# Side-chain changes in a minibinder against a DUF695 protein

The target was a DUF695 domain-containing protein from a Chloroflexota bacterium. Its binding site combined a leucine-rich helical surface with an adjoining strand and loop bearing aromatic and charged side chains.

Target sequence: MSTWFGISTEFTLKPDYDPAALTAAIAAYNDATTPTAARLVDAETLRVETEGEMGCDTPDRLRAGLADLVERFGDGQPVKVHVISEYDYEGRSYSYWLGPKAAVLVALAQELAWRQETLAAAYNQQIGLLVDTADDAFCATEGW

Starting binder sequence: PPPRINLSPEQADLLWETAASAEHTVEDWDLSPEDRAAIKRIIRKLLRVLREAGVNVDGFKAAN

In silico complex, binder last:
Amino acid sequence: MSTWFGISTEFTLKPDYDPAALTAAIAAYNDATTPTAARLVDAETLRVETEGEMGCDTPDRLRAGLADLVERFGDGQPVKVHVISEYDYEGRSYSYWLGPKAAVLVALAQELAWRQETLAAAYNQQIGLLVDTADDAFCATEGW
Amino acid sequence: PPPRINLSPEQADLLWETAASAEHTVEDWDLSPEDRAAIKRIIRKLLRVLREAGVNVDGFKAAN
């Protein structure tokens, strides 16, 4: 059983990472998912990028393993991840965020504020609904 | 019935992307049941706007 799936992101590595630990983590990630999915762009940047037919369990491994790589080796900034899935959301591509919860919540709040400004500028009387939704989204957890 | 919300295709895409981003972003978080319910309520507000605009949102977990 196979499925078409793609995942793509690039993030900055923390400045004091252990190179041997990262090399091992990249190899383990690629062995558990797809060949060459994760690779160094340079000493400061890790890219995770793969797309194609894969086993039905592989998409979950790609996503969970990526979250682990970002947690262990990321610089603490939020990381936006792009996904292509043949059946998710009527086959539409989508994005999501990884990183420490506080940083991700800031990124989500900024994204919502930008969209509200865009909608207001582009002729939208529903700005009040978007603001209420944004406030609820970013006040739902401790630390807002 | 209440009036439908008019959204351009661009506005609908922006709301859809926001709902999808939020739902997938918090999917793996270790949240208390209270916090998870609150976040789901917020996503449902976005989906309500989309549904009122005629967008199919049945693919979202929060819509069920």
């Amino acid at each position: 059983m196979s499925t078409w799936f793609g995942i793509s992101t690039e993030f900055t590595l923390k400045p004091d990472y252990d190179p041997a630990a990262l090399t091992a983590a990249i190899a383990a990630y690629n062995d558990a998912t797809t060949p060459t999915a994760a690779r160094l762009v340079d000493a400061e940047t890790l890219r995770v990028e793969t797309e194609g037919e894969m086993g039905c369990d592989t998409p979950d491994r790609l996503r969970a393993g990526l979250a682990d790589l970002v947690e262990r080796f990321g610089d603490g900034q939020p990381v936006k991840v792009h996904v292509i899935s043949e059946y998710d959301y009527e086959g539409r591509s989508y994005s999501y965020w990884l990183g420490p919860k506080a940083a991700v919540l800031v990124a989500l709040a900024q994204e919502l504020a930008w969209r509200q400004e865009t909608l207001a500028a582009a002729y939208n009387q529903q700005i009040g609904l978007l603001v209420d939704t944004a406030d609820d989204a970013f006040c739902a957890t401790e630390g807002w | 019935p209440p009036p439908r919300i008019n959204l351009s295709p661009e506005q609908a895409d922006l709301l859809w992307e926001t709902a999808a981003s939020a739902e997938h972003t918090v999917e793996d978080w270790d949240l208390s049941p209270e916090d998870r319910a609150a976040i789901k309520r917020i996503i449902r507000k976005l989906l309500r706007v989309l549904r009122e605009a005629g967008v199919n949102v049945d693919g979202f977990k929060a819509a069920n």

The 64-residue binder laid its first helix across both parts of the site, from target Tyr89 and Trp97 to Arg115 and Leu119, while its second helix met target Thr133. All structures and binding outcomes described here came from a structure prediction model, and none was measured. Each trial altered the best design so far, called the template.

## Trial 1: F60L

F60L was predicted to be neutral and was not retained. Leucine in this binder loop rested against target Tyr89 as phenylalanine had, suggesting that the contact did not require a ring. The binder shifted, gaining contacts with target Ser93 and Ser95 while its Thr25 lost hold of target Trp97.

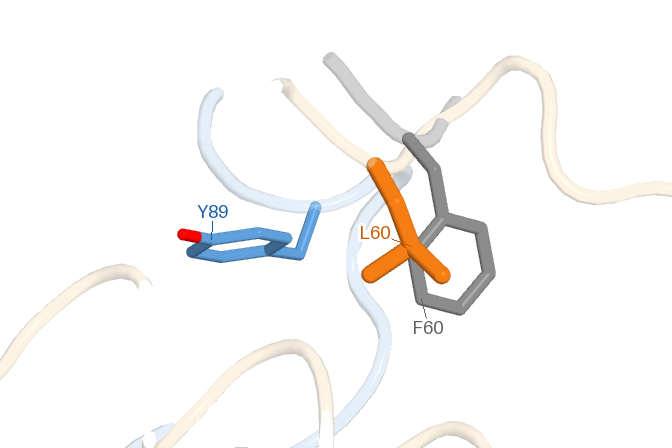
F60L beside target Tyr89, with the old side chain in gray, the new one in orange and target residues in blue. Dashes in these pictures mark polar contacts in a single prediction; the discussion ignores those that don't recur across predictions.

## Trial 2: L7F+Q11H

Predicted affinity was essentially unchanged by L7F+Q11H, and the template stood. Binder loop residue Leu7 had lacked a steady partner, whereas Phe7 reached target Leu119 and Tyr123. In the first helix, His11 kept glutamine's contact with target Leu119 and added Tyr123. This extra packing brought no evident advantage.

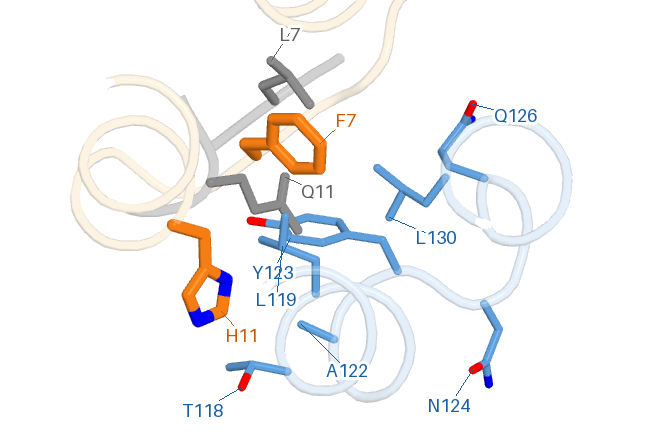
L7F+Q11H with nearby target residues, including Leu119, Ala122, Tyr123 and Gln126.

## Trial 3: T25I

T25I was computed to be unfavorable. Thr25, in the binder's first helix, had packed against target Trp97 and hydrogen-bonded to its backbone; with isoleucine, the binder could not be placed reliably. Both side chains are beta-branched, but only threonine has a hydroxyl, so the lost bond to the strand was a plausible cause.

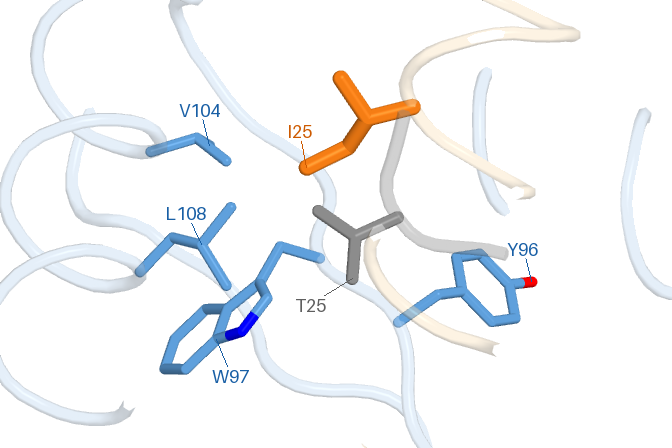
T25I among target Tyr96, Trp97, Val104 and Leu108.

## Trial 4: H24A+I39L

The modelled interface improved greatly with H24A+I39L, which became the template. His24, in the binder's first helix, had hydrogen-bonded to target Tyr89 and lain against Tyr89, Tyr94 and Tyr96. Alanine touched only Tyr94. Position 39, in the second helix, made no stable target contact before or after.

A small side chain may have let the helix sit more comfortably against the tyrosines, although the gain could not be assigned to either change alone. It came despite binder Asp58 approaching the like-charged target Glu90.

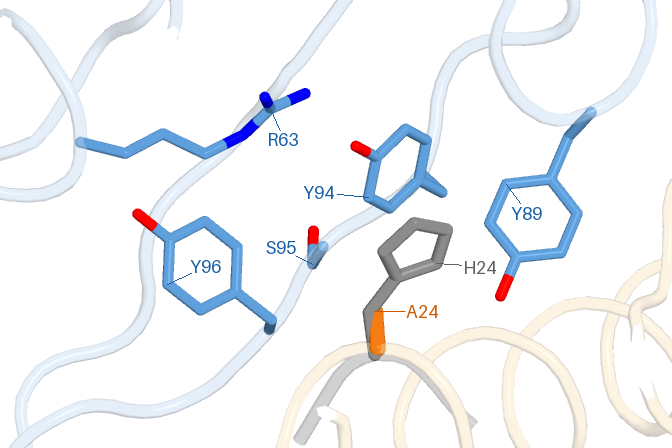
H24A facing target Arg63, Tyr89, Tyr94 and Tyr96.

## Trial 5: E17Q+T25I

By the model, E17Q+T25I was far less likely to bind than the template, and its placement was uncertain. Glutamine removed the charge with which Glu17, in the binder's first helix, had formed a salt bridge to target Arg115. Isoleucine again removed the hydroxyl that bonded to the backbone of target Trp97. Both losses may have contributed.

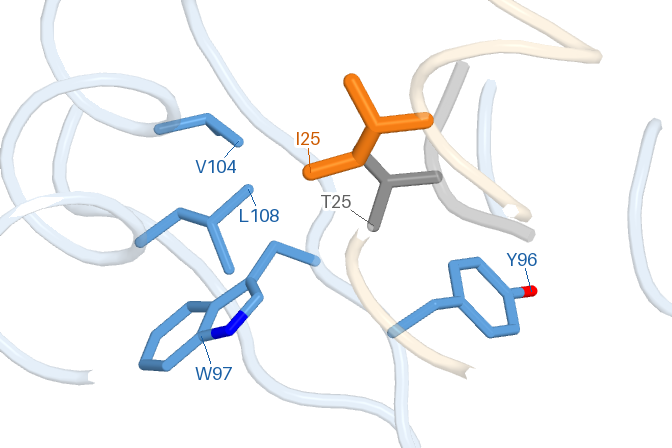
T25I with target Tyr96, Trp97, Val104 and Leu108.

## Trial 6: A24L+L39F

A24L+L39F was predicted to be strongly deleterious, leaving no dependable binding geometry. Leucine may have crowded the space where binder Ala24 had met target Tyr94. Binder Leu39 had no regular target partner, but a bulky ring there could have disturbed the binder's own packing, so the cause remained ambiguous.

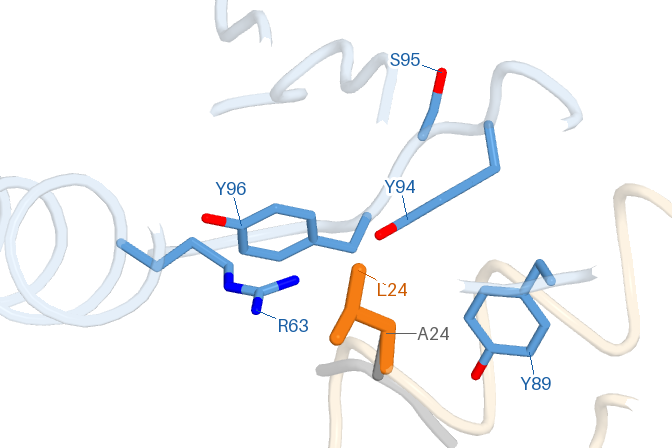
A24L beside target Tyr89, Tyr94 and Tyr96.

## Trial 7: R48F

Predicted affinity increased with R48F, and the change was carried forward. Neither side chain at this second-helix position engaged the target consistently, so direct contacts did not explain the gain. The binder moved, however: its Ile5 met target Ala122, its Asn6 formed a backbone hydrogen bond with target Gln125, and its Leu46 reached target Leu119. The benefit was probably indirect, arising from this new seating.

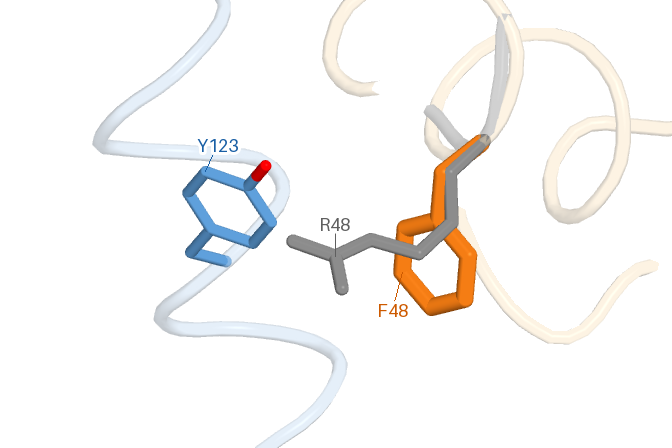
R48F near target Tyr123, with the old binder superimposed on the new pose.

## Trial 8: A24N+L46N

The modelled interface deteriorated sharply with A24N+L46N, and no trustworthy pose emerged. Binder Ala24 had contacted target Tyr94, while Leu46, in the binder's second helix, had lain against target Leu112 and Leu119. Burying an amide without hydrogen-bond partners is costly, and either position might have incurred that penalty.

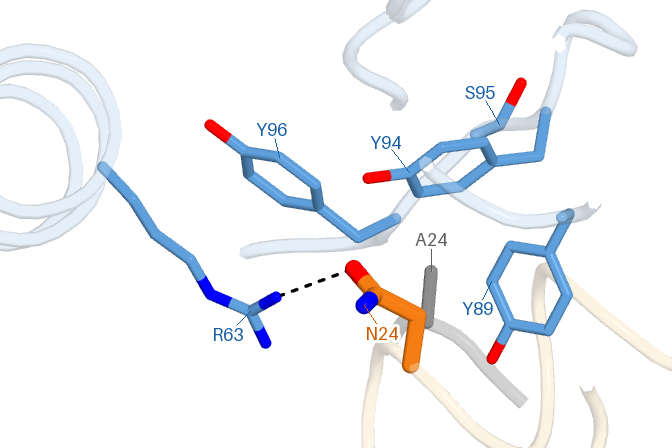
A24N near target Arg63, Tyr89, Tyr94 and Tyr96.

## Trial 9: W29Y+G59A

W29Y+G59A was computed to be highly unfavorable. Trp29, in the loop between the binder's helices, had covered target Lys101, Val104 and Leu105. Tyrosine gave up Leu105 and bonded to the backbone of target Gly99. In the binder's terminal loop, Ala59 pressed against target Tyr89 and Glu90, which glycine had only grazed. The pose shifted and contacts elsewhere were lost, including that of binder Trp16 with target Tyr94. This trial alone could not apportion the damage.

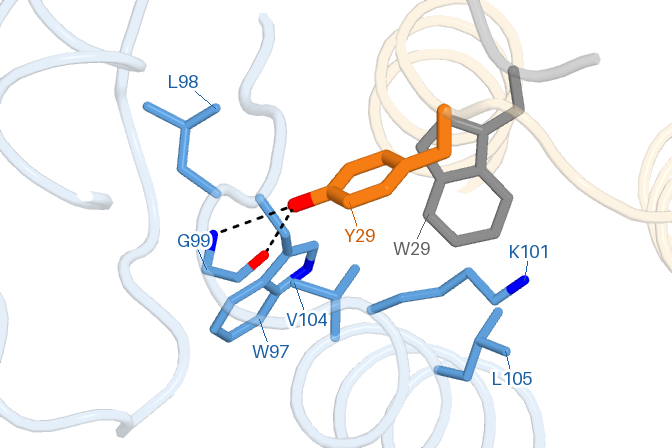
W29Y with target Gly99, Lys101, Val104 and Leu105.

## Trial 10: R4K

Predicted affinity decreased with R4K. Arg4, in the binder's opening loop, had brushed target Gln125, Gln126, Leu129 and Leu130, whereas lysine made no lasting contact. The binder shifted, and its Ile5 and Asn6 parted from target Ala122 and Gln125. Positive charge alone was apparently insufficient; arginine's broader guanidinium group may have helped position the loop.

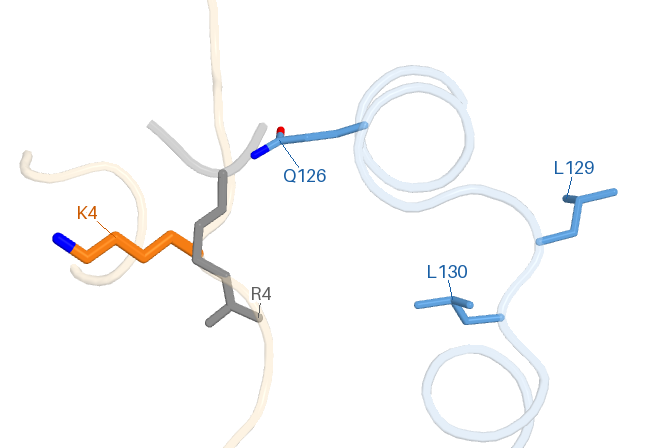
R4K beside target Gln126, Leu129 and Leu130.

## Trial 11: R4I

R4I was predicted to be deleterious. Despite the nearby target leucines, the hydrophobic isoleucine found no steady partner. The pose moved and binder Ile5 and Asn6 again lost their contacts. Together with the lysine result, this suggested that arginine mattered more than its light contacts implied.

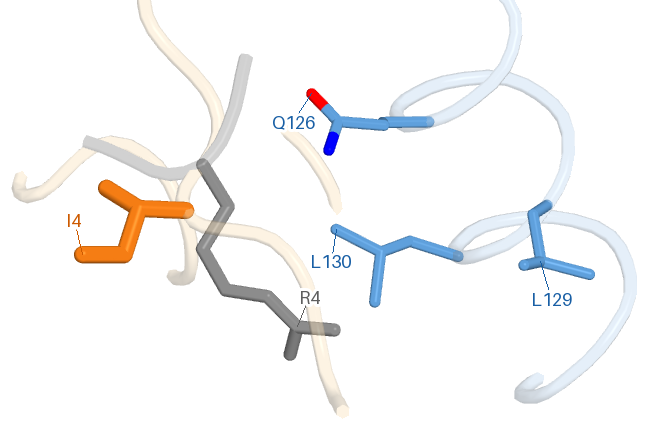
R4I near target Gln126, Leu129 and Leu130.

## Trial 12: A24N

A24N alone made the design much less likely to bind, by the model. Asparagine kept the contact with target Tyr94, added Tyr96 and hydrogen-bonded to target Arg63. Elsewhere, binder Glu17 gained polar partners, but binder Ile5 and Asn6 lost theirs, and Trp16 left target Tyr94. Local gains seemed to come at the expense of the wider fit, consistent with the poorer showing of designs bearing histidine or leucine here.

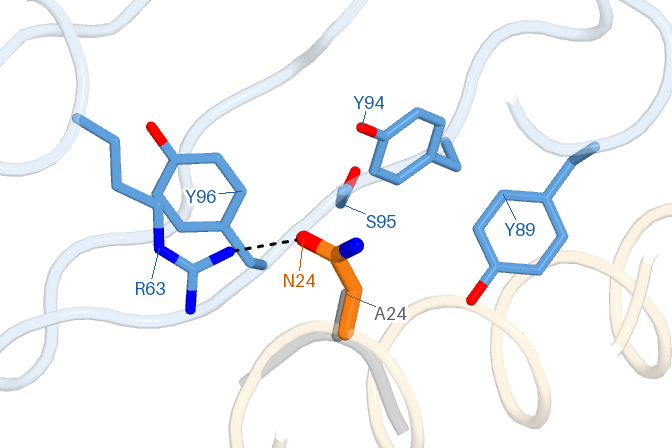
A24N with target Arg63, Tyr94 and Tyr96.

## Trial 13: E17D+L46N

The modelled interface deteriorated with E17D+L46N. Binder Glu17 had no persistent partner in this template, and aspartate formed a salt bridge to target Arg92. Binder Asn46, however, only skimmed target Leu112, where leucine had packed against both Leu112 and Leu119, and the pose shifted. The lost hydrophobic packing probably outweighed the new ion pair, although neither change was tested alone.

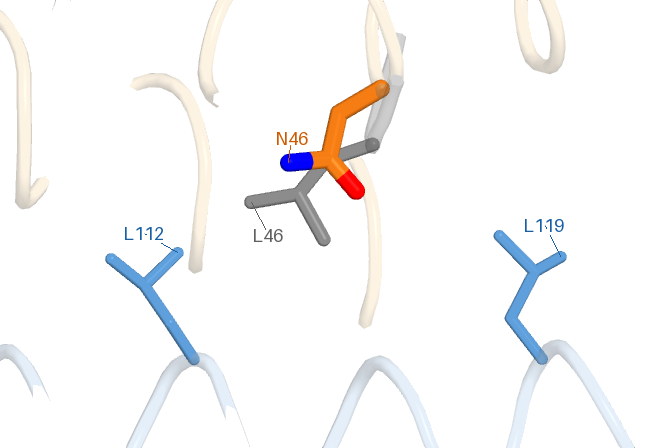
L46N opposite target Leu112 and Leu119.

## Trial 14: W29Y

W29Y by itself was computed to be unfavorable, though less so than W29Y+G59A. Tyrosine again exchanged packing against target Leu105 for a hydrogen bond to the backbone of target Gly99. The binder moved, losing contacts as distant as that of its Ile5. The larger indole appeared better suited to this nonpolar patch.

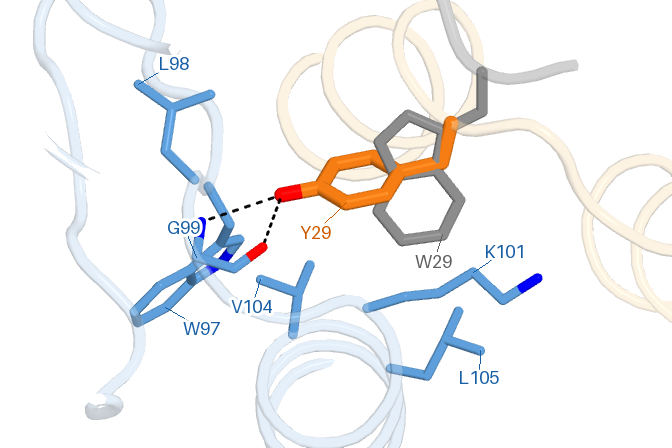
W29Y beside target Gly99, Lys101, Val104 and Leu105.

## Trial 15: G59A

Predicted affinity decreased steeply with G59A alone. The added methyl group met target Tyr89 and Glu90, but binder Asn56 lost its hydrogen bond to Glu90, and binder Trp16 and Leu46 lost target Tyr94 and Leu119, respectively. Glycine may have permitted a close approach or a loop conformation that alanine could not.

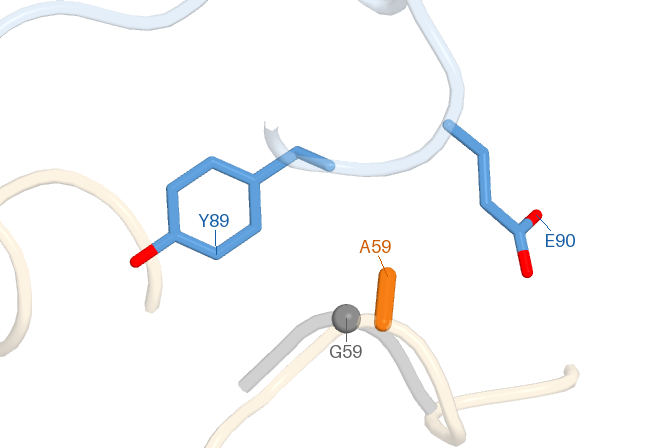
G59A next to target Tyr89 and Glu90.

## Trial 16: V49I

V49I was predicted to be deleterious. Val49, in the binder's second helix, had nestled against target Leu119 and Ala122, whereas isoleucine held neither. The binder shifted, also separating its Thr18 from target Glu111. The space seemed to fit valine too closely to accept an additional carbon.

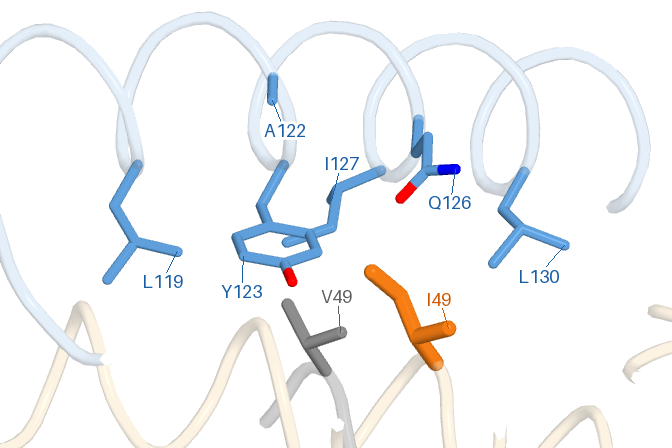
V49I among target Leu119, Ala122, Tyr123 and Gln126.

## The final design and the target's preferences

The best design was H24A+I39L+R48F, from trial 7. Its interface was confidently modelled, and its predicted affinity was far above that of the starting binder.

Final binder sequence: PPPRINLSPEQADLLWETAASAEATVEDWDLSPEDRAALKRIIRKLLFVLREAGVNVDGFKAAN

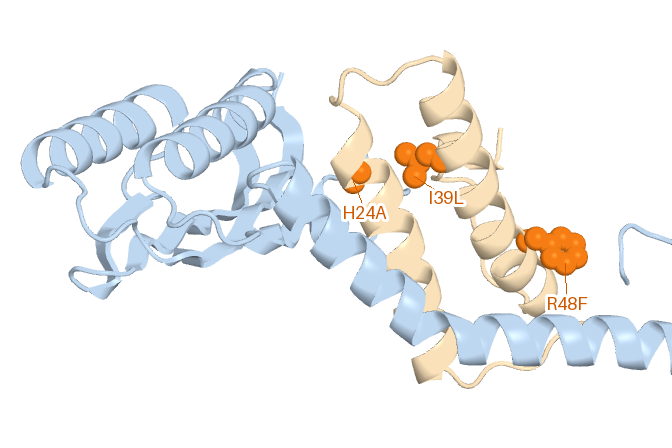
The final complex, with the target in pale blue, the binder in pale orange and the side chains changed by H24A+I39L+R48F as orange spheres.

The predictions favored a first helix spanning both parts of the site. Binder Trp16 and Ala20 packed against target Tyr89, and binder Leu14, Leu15 and Thr18 gathered around target Arg115. Polar links joined binder Asp13, Ser21 and Glu23 to target Arg92, Glu111 and Tyr89, respectively. None of these binder positions was varied.

Among those that were, the model preferred a small alanine at 24 against the target's tyrosines, threonine at 25 to bond to its strand, and tryptophan at 29 to cover its nonpolar patch. Binder Leu46 and Val49 supplied closely fitting aliphatic packing around target Leu119, while arginine at 4 and glycine at 59 suited the flanking loops. Phenylalanine at 48 appeared to help indirectly, and position 60 tolerated leucine.

The predictions argued against adding bulk at binder positions 24, 49 and 59, removing the hydroxyl at 25, shrinking the ring at 29 and, less certainly, placing a polar group at 46. New hydrogen bonds or packing were a poor guide on their own, since they often came at the cost of contacts elsewhere on the target.